# A minibinder and a histidine phosphatase, mutant by mutant

The starting design is an 83-residue minibinder that lays two helices and their connecting loop against its target, an alphaproteobacterial protein of the histidine phosphatase superfamily (Branch 1). All structures and binding changes here are computed predictions, not measurements.

Target sequence: MTWCIYLTHPEVAIDPSVPVPEWGLSPLGQERAAKATDLPFAKEIGAVVTSAETKAIETAWFFTGKLDVPLHTRKDLHENDRSATGFLPPDEFEQVANRFFAEPQTSVRGWERAEDAQNRIVGGIRDVLSGMDRDIPVLFTGHGAAGTLLMCHLMGRPISRAYDQKRGGCWYRFEKDWLSTQTGSDLSWIEV

Starting design: MSEPERLVRNLIRLFSPERLIPPDELPIAVARFVAVLERLVPESPLIRELAERFRELRERHGPENPMAAAEQFVEELAEAERQ

The two are predicted to dock like this:
């Protein structure tokens, strides 16, 4: 049994003319994704798993462009579904996001419930890992809320925004068996 | 192997018969991954050729047949890999 990395996509290029899931990495985000491929764990990764959102795919392909490893994608690893509100101004977004984490059993303004998102992310990660060699390290490229919900699960702690990343382009390492044992140590985001 | 060649090989593996992509999601996945390749390596003749070919297939089959375009593109990728 070995470890995984969960890495969030870095900065995106905001484009109001296209749907949010189609937004790609900004020039800064691309620079930081490339820098992430130089981190010590990168040489040990035996597979990469991405969500189906453009920004996560782009992040994953910086790694697979440098490494000769399989790439997998899973639609169910997407960010918490915020489509009910669409784009929100920053201060309004922060208010809704705070309630999303604070009230995990409530659909805040039609968003996916944090509890449902957590179950979906954990389930998707368990499913994809069950089809792989348990001794290969796996890199997941994904999203801030999804990654924070996973972190809470791995540690066996209540969902809380206190564990959220400060910006995109952060990562943490976890042991695969923590998905079931929920005995992870104090995890925290490491900025790229 | 160059970075563009490595990326194309990953694309071929992703859409091979052993792929994890559900069949009904194939057209969207192909379109998205091709668009991402064009963004990441726009100067590569290999990437430009692949992207142009996919656009030709989409035009030939029409907007009502996205599955047919995607399936033909994946088949052509698999054939090219064998050569």
């Amino acid at each position: 049994m070995t470890w995984c990395i969960y890495l969030t996509h870095p900065e995106v290029a905001i484009d109001p003319s296209v749907p949010v899931p189609e937004w790609g990495l900004s020039p800064l985000g691309q620079e930081r994704a490339a820098k992430a491929t130089d981190l010590p764990f990168a040489k040990e990764i035996g597979a990469v798993v991405t969500s189906a959102e453009t920004k996560a795919i782009e992040t994953a392909w910086f790694f697979t462009g440098k490494l000769d490893v399989p790439l997998h994608t899973r639609k169910d690893l997407h960010e918490n579904d915020r489509s009910a509100t669409g784009f929100l101004p920053p201060d309004e977004f922060e208010q809704v996001a705070n309630r999303f984490f604070a009230e995990p059993q409530t659909s805040v303004r039609g968003w996916e419930r944090a509890e449902d998102a957590q179950n979906r992310i954990v389930g998707g990660i368990r499913d994809v890992l069950s089809g792989m060699d348990r001794d290969i390290p796996v890199l997941f490229t994904g999203h801030g809320a999804a990654g924070t919900l996973l972190m809470c699960h791995l540690m066996g702690r209540p969902i809380s925004r206190a564990y959220d990343q400060k910006r995109g382009g952060c990562w943490y390492r976890f042991e695969k068996d923590w998905l079931s044992t929920q005995t992870g140590s104090d995890l925290s985001w490491i900025e790229v | 192997m160059s970075e563009p060649e490595r990326l194309v090989r990953n694309l071929i593996r992703l859409f091979s018969p052993e792929r994890l992509i559900p069949p009904d999601e194939l057209p969207i996945a192909v379109a998205r991954f091709v668009a991402v390749l064009e963004r990441l390596v726009p100067e590569s003749p290999l990437i430009r050729e692949l992207a142009e070919r996919f656009r030709e297939l989409r035009e030939r089959h029409g907007p009502e047949n996205p599955m047919a375009a995607a399936e033909q593109f994946v088949e052509e990728l698999a054939e090219a890999e064998r050569q």

The binder's first helix runs past the target's Gly65 and Asp68, and its loop lies beside the target's His72 and Thr73. Its second helix covers the target's Ile57, Trp61 and Phe62, with salt bridges to Glu58 and Lys75. This is the first working design, the running best against which each mutant is compared.

1. Is predicted binding up, down or flat after F33S? Down. Phe33, in the binder's second helix, rests against the target's Ile57, Trp61 and Thr73. A small polar serine probably leaves that largely nonpolar patch uncovered, though the mutant cannot be placed reliably.

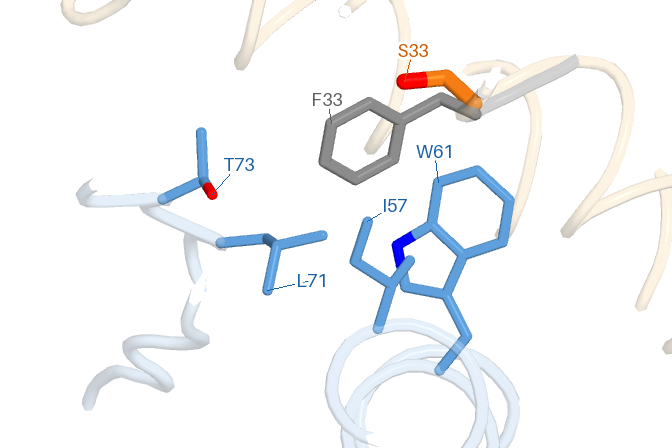
F33S overlaid on the working design's pose, with the old side chain gray, the new one orange, and target Ile57, Trp61 and Thr73 blue. Here and below, any dashes link polar atoms that lie close in one sampled model; the text counts only contacts that most of the models share.

2. What happens to affinity when R39Y is introduced? Predicted affinity falls. From the second helix, the binder's Arg39 forms a salt bridge with target Glu58 and a hydrogen bond to the backbone of target Leu25. The mutant's position is uncertain, but tyrosine lacks the charge for that bridge.

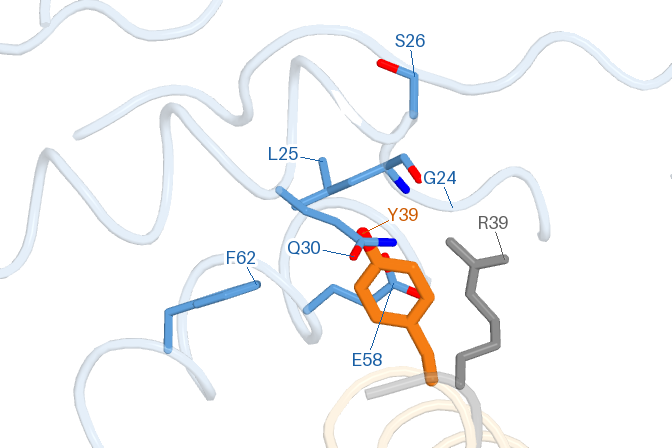
R39Y overlaid on the working design's pose, with target Gly24, Leu25 and Glu58.

3. How does L14I change binding? It erodes modelled binding. Leu14, in the binder's first helix, leans on target His72. Isoleucine branches closer to the backbone and may fit less comfortably, although there is no dependable pose to confirm this.

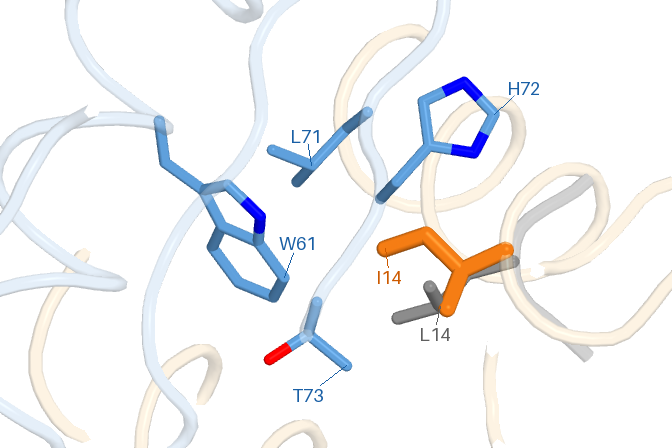
L14I with target Trp61, Leu71, His72 and Thr73.

4. Could you tell whether L37I+R39F improves affinity? Predicted affinity drops. In the binder's second helix, Leu37 touches target Trp61 while Arg39 pairs with target Glu58. Losing the charge may hurt again, but the mutant's placement is unclear and neither mutation can be blamed alone.

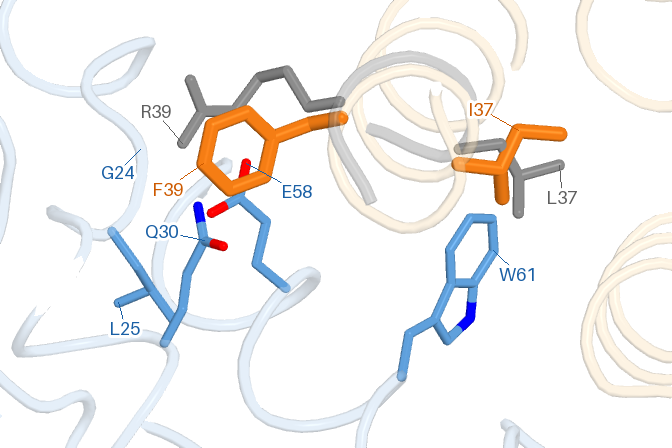
L37I+R39F overlaid on the working design's pose, with target Leu25, Glu58 and Trp61.

5. Suppose V36I were present: would the binder be poorer? Yes, it is predicted to be. Val36, on the binder's second helix, nestles among the target's Ile57, Glu58 and Trp61. An extra carbon may crowd this spot, though the mutant yields no trustworthy arrangement to inspect.

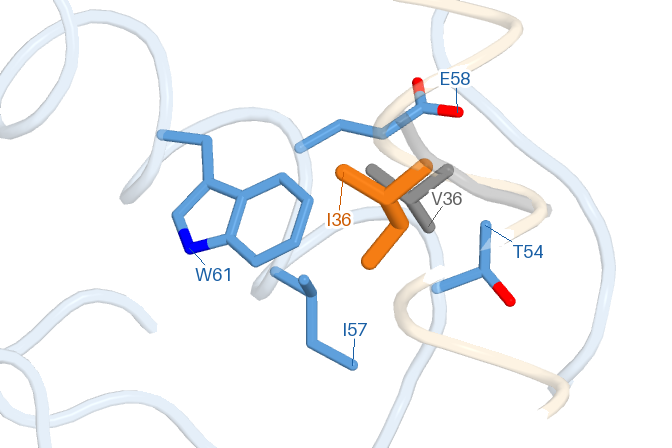
V36I overlaid on the working design's pose, with target Ile57, Glu58 and Trp61.

6. Does L14K improve binding? No, it makes computed binding worse. A flexible, charged lysine replaces the binder leucine beside target His72, and the docking becomes uncertain. Since isoleucine also loses here, leucine's shape may matter along with its nonpolar character.

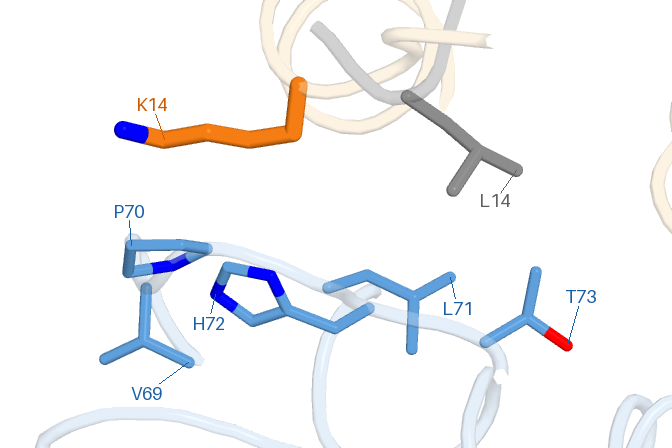
L14K overlaid on the working design's pose, with target Val69 through Thr73.

7. Up, down or flat: where does binding go after L7M? Up, in the prediction. Methionine in the binder's first helix meets target Trp61 and Gly65 just as leucine does, so the contacts do not explain the gain. L7M joins the working design.

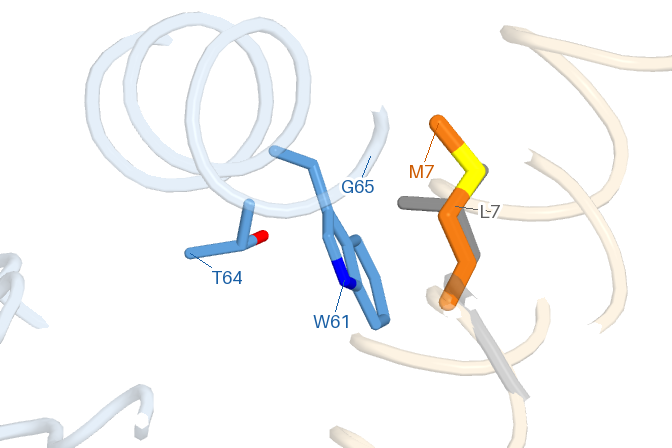
L7M with target Trp61, Thr64 and Gly65.

8. What happens to affinity with I21T+F33L? Predicted affinity rises. In the binder's loop, Thr21 keeps isoleucine's contact with target Thr73 and adds a hydrogen bond to its backbone. Binder Leu33 trades phenylalanine's partners for target Leu71. Elsewhere, binder Asn10 bonds to that leucine's backbone, and binder Leu20 reaches target Gly131 and Met132. Either mutation could be responsible, and both are carried forward.

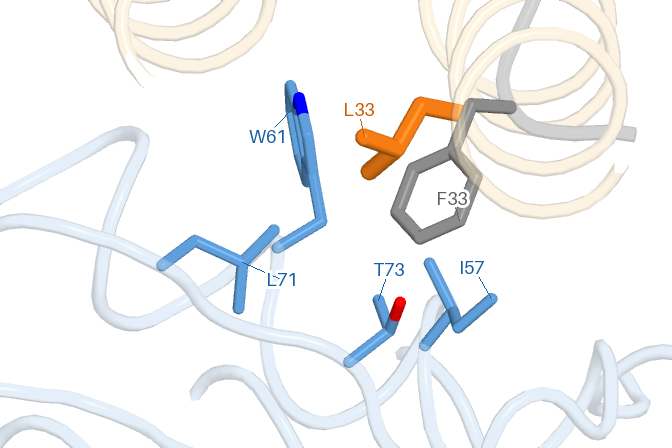
F33L with target Ile57, Trp61, Leu71 and Thr73.

9. What does P22W do to binding? It sharply erodes predicted binding. The binder's loop residue Pro22 sits against target Arg74, whereas tryptophan finds no lasting partner. The binder shifts, and its Arg9 loses a salt bridge to target Asp68. Compact, rigid proline may hold the loop in shape.

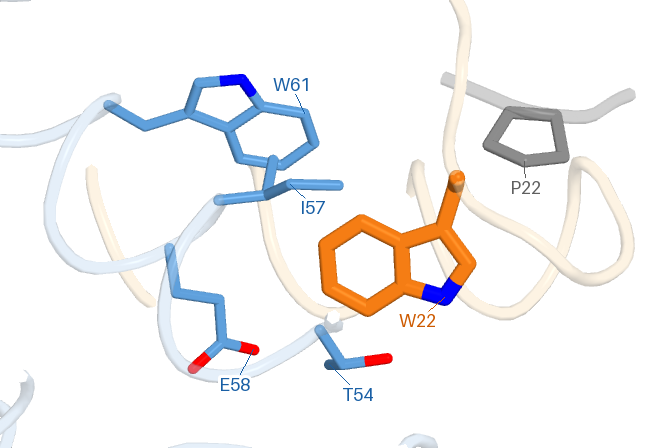
P22W with the earlier binder overlaid on the new pose, showing target Thr54, Ile57, Glu58 and Trp61.

10. Would you say E25Y improves affinity? No, computed affinity drops steeply. Glu25, on the binder's second helix, lies against target Lys75 and hydrogen-bonds to its backbone. A bulky, neutral tyrosine plausibly suits this positive neighbour less well, though the mutant cannot be positioned with confidence.

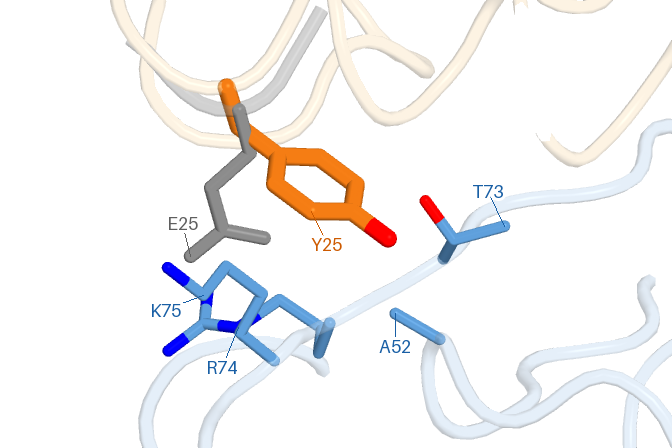
E25Y overlaid on the working design's pose, with target Thr73, Arg74 and Lys75.

11. Suppose the binder carried T21V: would it bind more poorly? Yes, far more poorly, by prediction. Valine resembles threonine in shape but has no hydroxyl. The bond to the backbone of target Thr73 disappears, and contacts along the binder's first helix rearrange. This suggests that the hydroxyl helps anchor the loop.

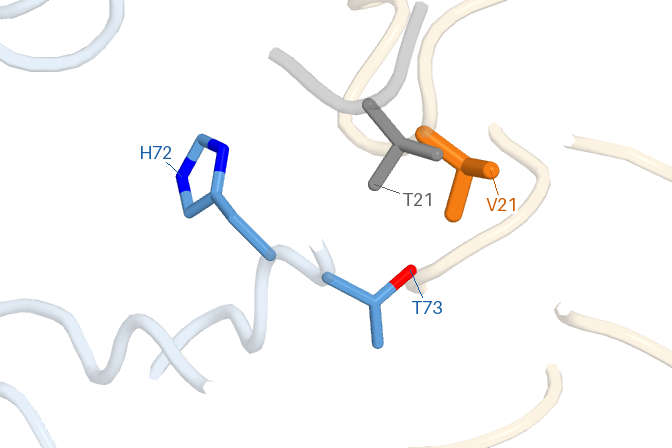
T21V with target His72 and Thr73.

12. Does R32S+V36M improve binding? No, modelled binding is far worse. On the binder's second helix, Arg32 bonds to the backbone of target Ala52, and both it and Val36 touch target Ile57. Serine may be too short or methionine too large, but the effects cannot be separated and the pose is unresolved.

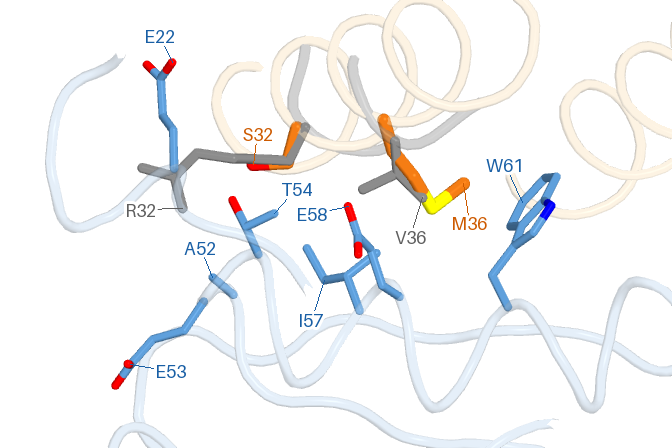
R32S+V36M with target Ala52, Ile57, Glu58 and Trp61.

13. Is binding up, down or flat after R19S? Predicted binding is up by a wide margin. At this binder loop position, arginine and serine both merely graze target His72. Binder Leu33 gains contact with target Ile57, but that hardly explains so large a change. R19S enters the working design.

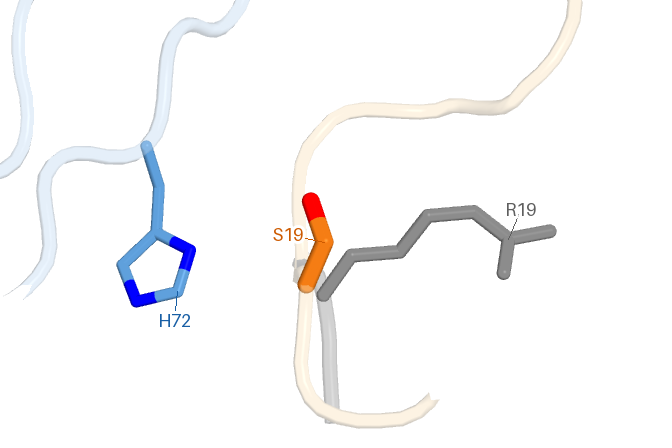
R19S with target His72.

14. What becomes of affinity when L14V is introduced? It is predicted to fall. Binder Val14 meets target Leu71 more fully than leucine does, yet its helix neighbours Glu3 and Arg6 lose contacts and Asn10 changes bonding partners. Valine, like isoleucine, branches near the backbone and may unsettle how the helix sits.

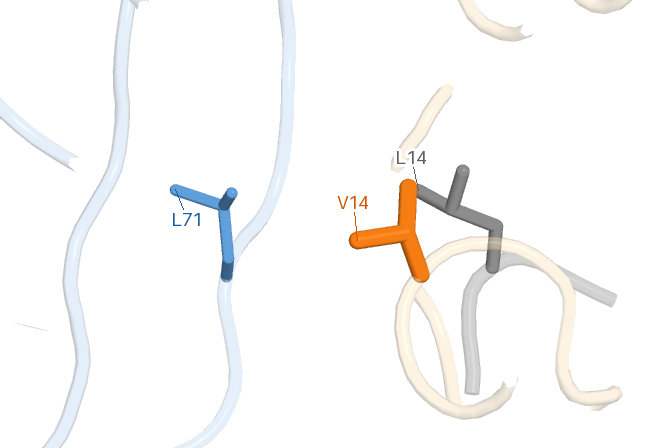
L14V with target Leu71.

15. How does M7G change binding? It boosts computed binding. Glycine gives up most of methionine's contact with target Trp61. Binder Arg6 now meets target Gly65, and binder Asn10 leaves target Val69, Pro70 and Leu71 to bond with Thr64. The helix may settle differently, but smallness is no general rule, since methionine outranks leucine earlier. The working design takes M7G.

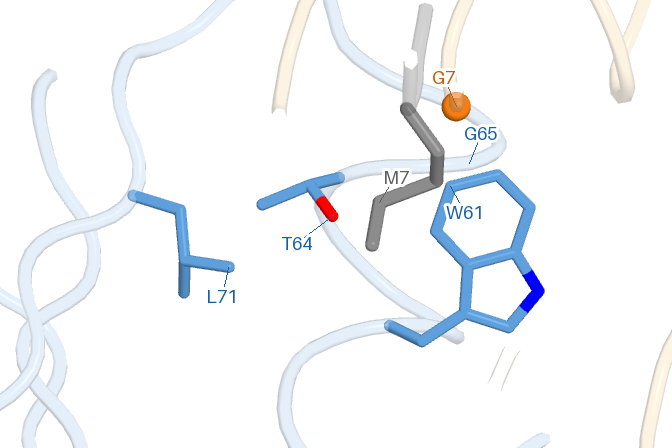
M7G with target Trp61, Thr64, Gly65 and Leu71.

16. Would you expect L20G to improve affinity? Predicted affinity is about steady. The binder's loop loses side-chain contact with target His72, Val128, Gly131 and Met132. Its backbone keeps a hydrogen bond to target His72 and adds one to Arg74, which may compensate. The working design keeps Leu20.

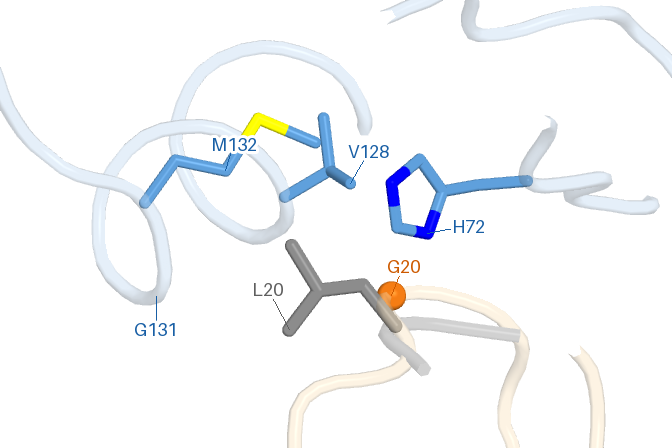
L20G with target His72, Val128, Gly131 and Met132.

The best design overall is the start plus L7G+R19S+I21T+F33L. It is predicted to bind far better than the start, with a confidently modelled interface.

Final design: MSEPERGVRNLIRLFSPESLTPPDELPIAVARLVAVLERLVPESPLIRELAERFRELRERHGPENPMAAAEQFVEELAEAERQ

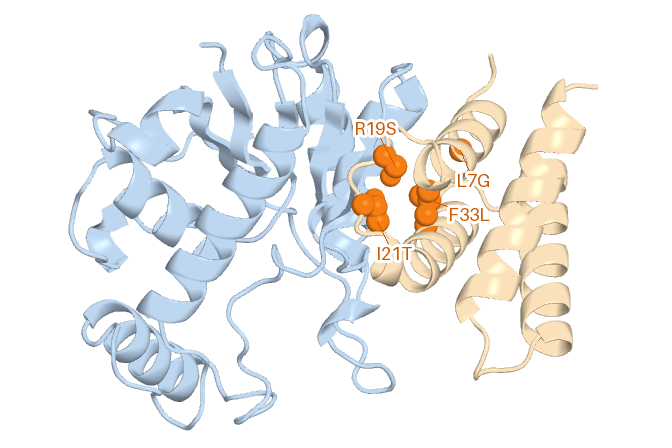
The final complex, with the target pale blue, the binder pale orange, and side chains that differ from the start as orange spheres.

For this target, the predictions favor a binder loop that hydrogen-bonds along the target's His72 to Lys75 stretch. On the binder, that means the backbone at position 20, a hydroxyl at 21, proline at 22 and glutamate just beyond at 25. Serine is favored over arginine at 19, while the side chain at 20 appears dispensable.

They also favor nonpolar cover for target Trp61, supplied by binder Val36, Leu37, Leu40 and Val41, with binder Leu33 against target Leu71. Long polar side chains flank this patch: binder Arg32 reaches target Ala52, and binder Arg39 pairs with target Glu58. The binder's first helix adds polar links through Arg6, Asn10 and Arg13, and does best with leucine at 14 and, in the final setting, glycine at 7.

The binder changes to avoid, by these predictions, are aromatic replacements at 22, 25 or 39, loss of the hydroxyl at 21, serine at 33 and extra bulk at 36.